Interviewer: A tryptophan on a strand, with charged residues nearby, marks this site on a DUF98 domain-containing protein from Planctomycetota.

The target sequence is: MVGQFDFSSGTSESDVMGQMTSSGDSRVEIRELIDQFYHSPAEHSDLGEFEKQTTVPAPFDTLLDHNAHMTVTVESHHGQSVGVEVHRCRQHENWYSREITLVTSESKKVVQYGIVRLDTMALADEVWRRIESQQTPLGRVLIEHNVLREVQLLGLWKVHAGPSLAALMKCSVGDVTYGRTALIYCDSKPAIELLEIVAPESSLGAPPPGASPLGATS

The starting 69-residue minibinder is: NGPTLSDYIEIPVTALLELYHALKASGLASPEEIEAVNEALKEAAGAYFRQKRREADEDAIADGLPRDQ

Predicted structure:
Amino acid sequence: MVGQFDFSSGTSESDVMGQMTSSGDSRVEIRELIDQFYHSPAEHSDLGEFEKQTTVPAPFDTLLDHNAHMTVTVESHHGQSVGVEVHRCRQHENWYSREITLVTSESKKVVQYGIVRLDTMALADEVWRRIESQQTPLGRVLIEHNVLREVQLLGLWKVHAGPSLAALMKCSVGDVTYGRTALIYCDSKPAIELLEIVAPESSLGAPPPGASPLGATS
Amino acid sequence: NGPTLSDYIEIPVTALLELYHALKASGLASPEEIEAVNEALKEAAGAYFRQKRREADEDAIADGLPRDQ
């Protein structure tokens, strides 16, 4: 178990011919997901420090340690629907990635952060167009379109929030929370890779977003 | 035109996923046996994704498109 990203420098990458890394690299790696939007060790720390876990404490275990969609799980936990806010996205060939938060529809609470990477060719065109529109959480699109899907938990993580995660989750730098890496199969094919981090309990007192001391706002 | 390597790698992923579900539904497999299949599935799915991305990169190079950075 490591208390931070196990991202080595560029030195080891010159040997990425599938050697020693084959057993560890056969899985969806948290580092590859984070690299989609955080491109250096310093930038990885801007998101946070990640320690792999075998278990996570309550209430995070009920939120993360399962093989169900996070959209459904967080809605059940918070008693209201969630919407998606897409902060960044990128696409290279058929591979689409996005950095998102899930926000409760009524209380407007940020309940989850995520990085998604998906194969657009593994999805029906109409499903992909709904996802690409950024209007509906990924899990809900799959459910509404009756996609045959399976969610697979890959790993659990303790997270010390870096500045970027804290800003997006509206919590404090250094706050401890938990996350998971997961995979979604669509029509029995692996289609979607996920890093999902839930809000820390301390986020209940998070400062208002974009507060202005000029006093003109209500 | 023809099948790619990732098409062949997909076959064991699909088979392991089906096996995982069959063992859970049967009630005949121990939790350890189910977890062993689940671990094999995780490894196969990772290899599939890596190969699919490698093929996308190869296609981009052949078409003169920039690589994902």

How do they meet?

Designer: All the structures and binding effects we discuss are computed, not measured. The binder's second helix runs across that tryptophan, target W95, while its first helix lies against target S188, K189 and P190. Each candidate is compared with the parent sequence, the best design so far.

Interviewer: What does R53->Q do, in the second helix?

Designer: Predicted binding is about the same, so arginine stays. Binder R53 rests on target W95 and R117 and forms salt bridges with E32 and E193. Glutamine loses the bridges, but the binder shifts and Q53 hydrogen-bonds to target Q36 and W95, which may compensate.

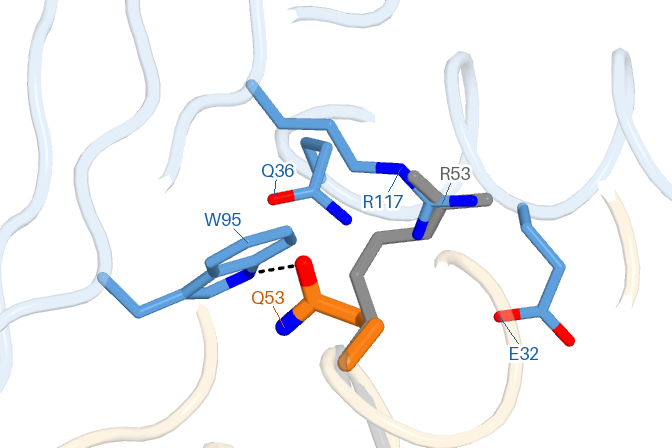
R53->Q with target E32, Q36, W95 and R117, showing the old side chain in gray, overlaid on the new pose, the new one in orange and target residues in blue. The close-ups each come from a single predicted structure, whose polar contacts are dashed; the description keeps to bonds found in a majority of the models.

Interviewer: And E43->Y/G46->N/Y48->I, along the same helix?

Designer: That combination is expected to hurt greatly. In the parent sequence, E43 and the G46 backbone hydrogen-bond to target S26, and Y48 leans on target P190. The candidate has no reliable placement, so I cannot single out a culprit.

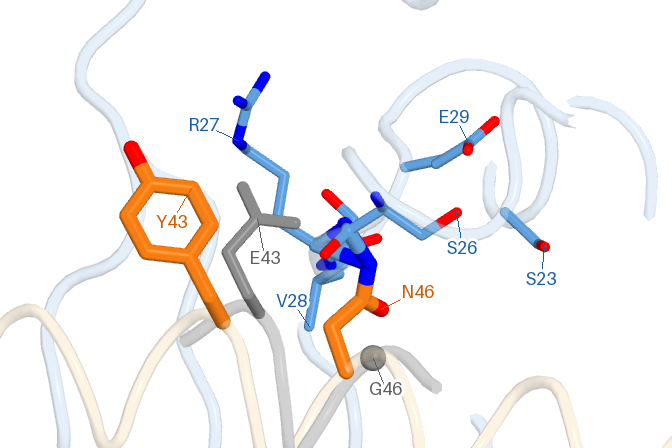
G46->N and E43->Y beside target S26, R27, V28 and E29.

Interviewer: What about R53->N?

Designer: Predicted binding is far weaker, with no dependable bound structure. Asparagine lacks the charge for arginine's salt bridges and may be too short to reach glutamine's alternative partners.

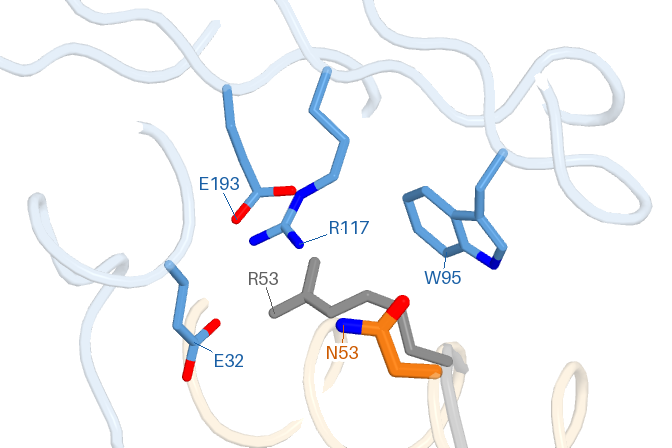
R53->N overlaid on the earlier pose, with target E32, W95, R117 and E193.

Interviewer: How does F49->L fare, a helical turn away?

Designer: It is predicted to boost binding greatly and is carried forward. Phenylalanine touches target V28, W95, L183, P190, A191 and E193. Leucine keeps only W95, P190 and E193, and binder K52 loses its salt bridge to target D119. Those losses don't explain the gain, though a smaller, flexible hydrophobic side chain may fit more comfortably.

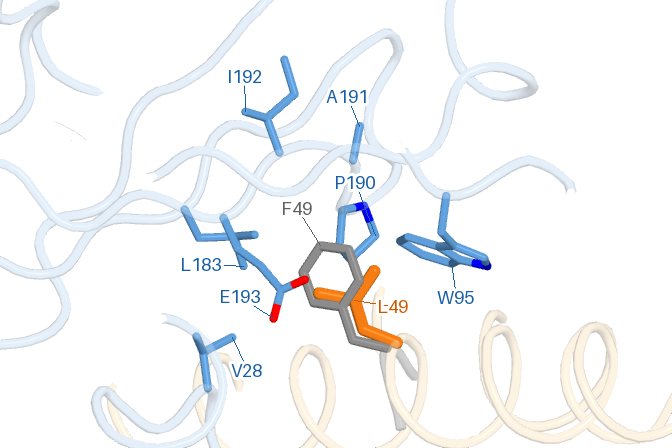
F49->L among target V28, W95, L183, P190 and E193.

Interviewer: With that leucine in place, what does R53->M do?

Designer: It is computed to be strongly unfavorable. Methionine still lies against target W95 and R117 but cannot pair with E32 or E193. Packing alone seems insufficient without arginine's salt bridges or glutamine's hydrogen bonds.

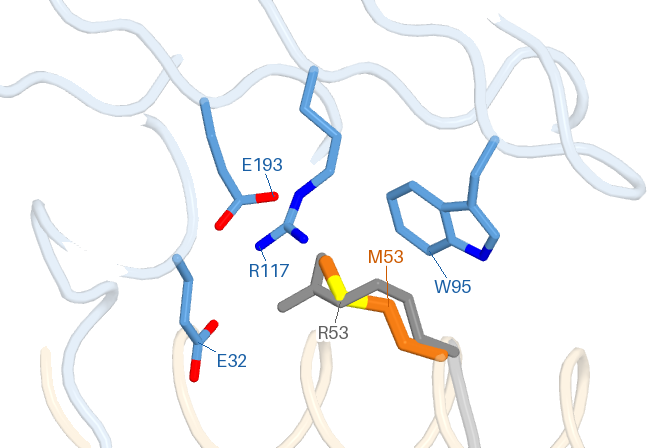
R53->M with target E32, W95, R117 and E193.

Interviewer: And A56->Y, farther along the helix?

Designer: Predicted binding is weaker. Alanine sits against target E93, whereas tyrosine reaches N94 and W95 and hydrogen-bonds to D119. Meanwhile binder K52 leaves target W95, and binder D57 loses its hydrogen bond to target H92. The ring may cost its neighbors more than it adds.

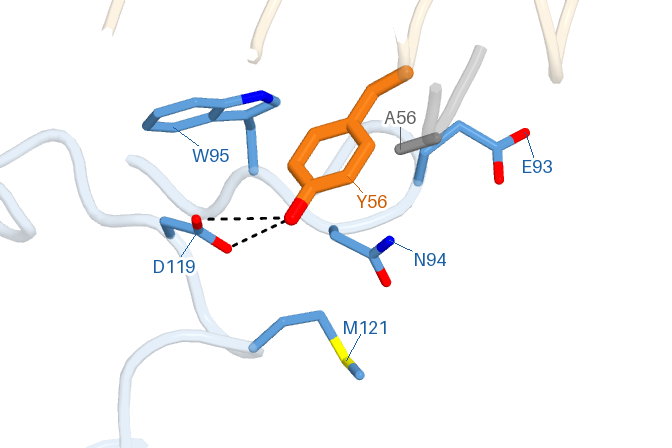
A56->Y near target E93, N94, W95 and D119.

Interviewer: In the first helix, what about E10->L?

Designer: That is expected to help, and it joins the parent sequence. Leucine gives up glutamate's salt bridge with target K189 but stays against that residue, perhaps suiting the lysine's hydrocarbon stem. Binder K52 also regains its bridge to target D119.

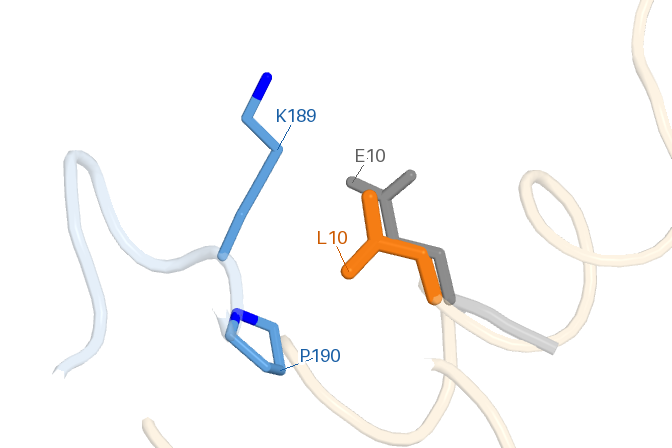
E10->L beside target K189 and P190.

Interviewer: What does D63->K do, late in the second helix?

Designer: It is computed to be roughly neutral and is not kept. Neither side chain holds a lasting contact with the target, so the reversed charge apparently has little to act on.

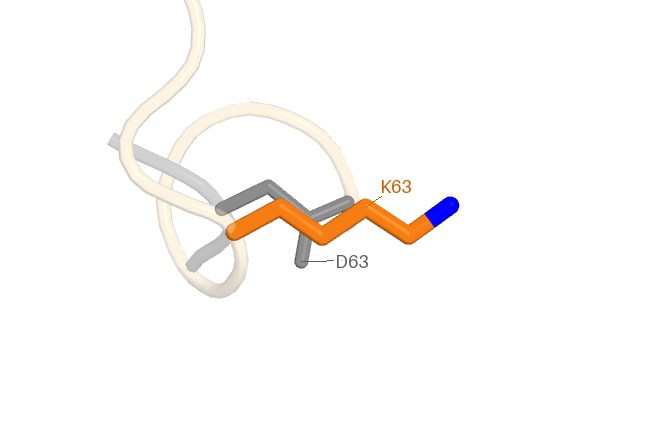
D63->K, with no target residue close enough to draw.

Interviewer: And R67->P, in the binder's tail?

Designer: Predicted binding hardly moves, so the parent sequence stands. Arginine and proline both merely graze target H92.

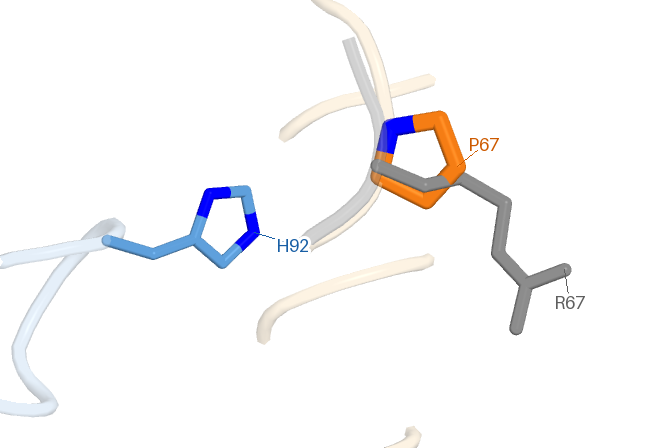
R67->P near target H92.

Interviewer: How about K42->W, in the second helix?

Designer: It is predicted to diminish binding sharply. Tryptophan keeps lysine's contacts with target R27 and L154, removes a like-charge pairing with R27, and hydrogen-bonds to the V28 backbone. However, binder E43 loses its hydrogen bonds to target S26, and binder D68 its backbone bond to target H92. Accommodating the bulk may disturb the wider interface.

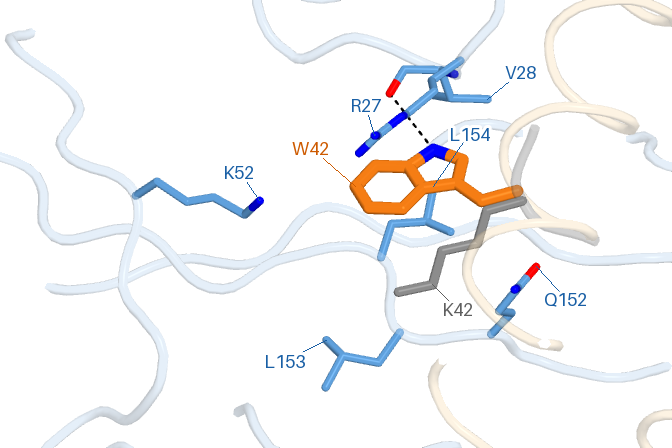
K42->W among target R27, V28, Q152 and L154.

Interviewer: What happens with D59->R/D63->K/R67->P?

Designer: Predicted binding is stronger, and all three mutations are carried forward. Neither aspartate engages the target steadily, but R59 and K63 both form salt bridges with target E93, and R59 hydrogen-bonds to target N94. P67 still only brushes target H92. Since the latter two mutations are neutral individually, the gain may come from R59 or from the combination, which presents a positive patch to an acidic residue.

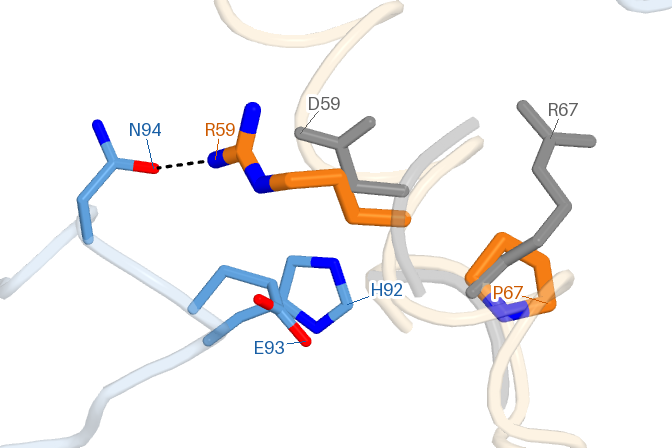
D59->R and R67->P with target H92, E93 and N94.

Interviewer: And L17->Q, in the first helix?

Designer: It is expected to make little difference, and leucine stays. Both residues touch target S188. Glutamine also reaches target Y185, but binder A45 loses contact with that tyrosine and binder K52 with target W95, possibly an even trade.

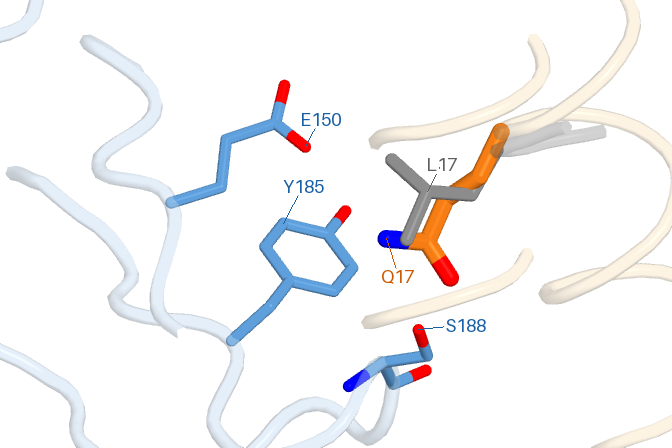
L17->Q near target E150, Y185 and S188.

Interviewer: What about G46->L, in the second helix?

Designer: Predicted binding is essentially unchanged, so glycine remains. It skims target S26, R27 and V28, while leucine makes equally faint contact with E29, L154 and E193. Binder E39 and K42 both disengage from target R27, removing an attraction and a repulsion that may offset each other.

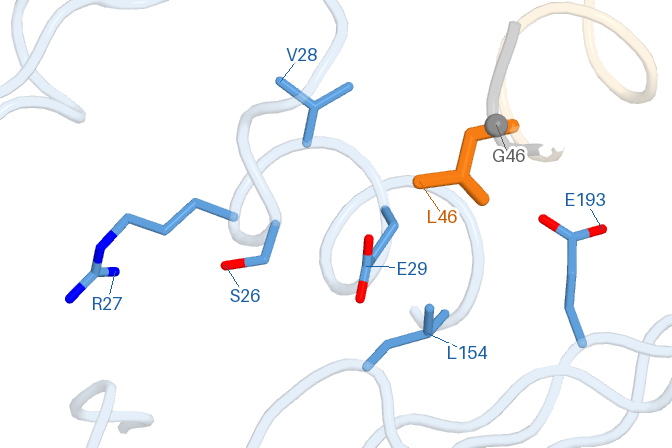
G46->L with target S26 through E29, L154 and E193.

Interviewer: How does E43->H/L49->M/R53->E fare?

Designer: It is computed to be highly unfavorable, and the binder cannot be placed with confidence. In the parent sequence, E43 engages target S26 and R27, while L49 and R53 meet target W95. Putting glutamate where arginine pairs with target E32 and E193 plausibly causes repulsion, but these mutations' effects cannot be separated.

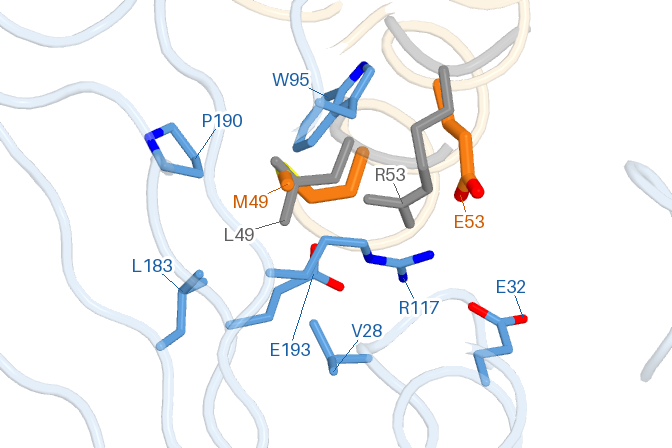
L49->M and R53->E overlaid on the earlier pose, with target E32, W95, R117, P190 and E193.

Interviewer: And H21->R/E43->D/R54->G, spanning both helices?

Designer: The set is computed to be about neutral and is not adopted. R21 replaces histidine's hydrogen bond to target E150 with a salt bridge and hydrogen-bonds to target S188. The shorter D43 keeps the bridge to target R27 but loses the bond to the S26 backbone. Position 54 has no persistent partner either way. Gains and losses may cancel.

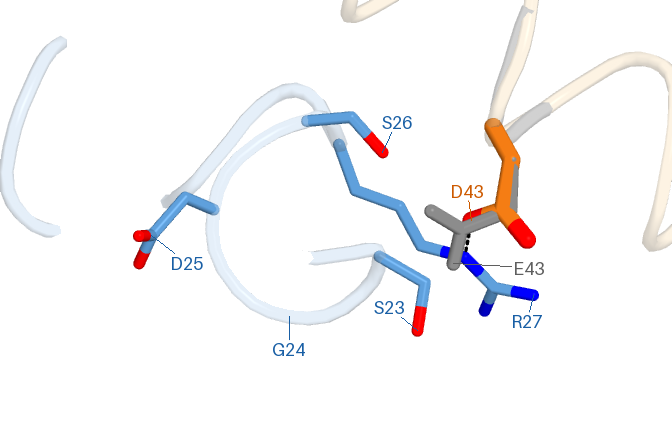
E43->D beside target D25, S26 and R27.

Interviewer: Which design comes out best overall?

Designer: The one carrying E10->L/F49->L/D59->R/D63->K/R67->P. Its predicted binding is far stronger than the starting design's, and its interface is modelled with confidence.

Its sequence is: NGPTLSDYILIPVTALLELYHALKASGLASPEEIEAVNEALKEAAGAYLRQKRREADERAIAKGLPPDQ

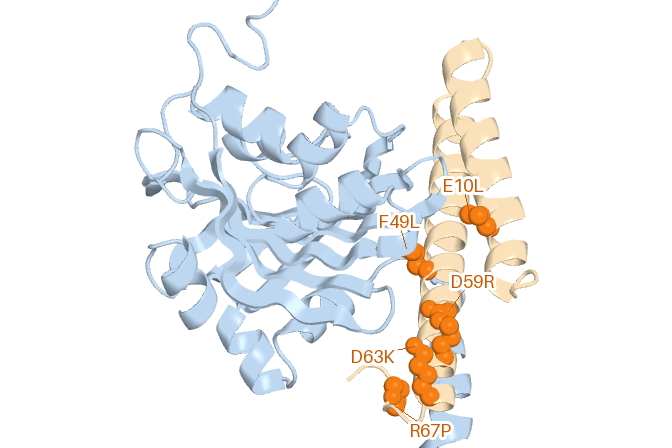
The whole final complex, with the target pale blue, the binder pale orange and side chains that differ from the start as orange spheres.

Interviewer: What does this target want from a binder?

Designer: The predictions favor leucine over phenylalanine at binder position 49, against target W95 and P190, and leucine over glutamate at 10, against target K189. At 53 they favor a long side chain with a polar tip: arginine bridging target E32 and E193, though glutamine does comparably in the starting background. They also favor positive charges together at 59 and 63, facing target E93.

Binder positions 17 and 46 tolerate glutamine and leucine respectively, without predicted gain. The predictions argue against asparagine or methionine at 53, and against tryptophan at 42 or tyrosine at 56, where large rings make new contacts while hydrogen bonds elsewhere are lost.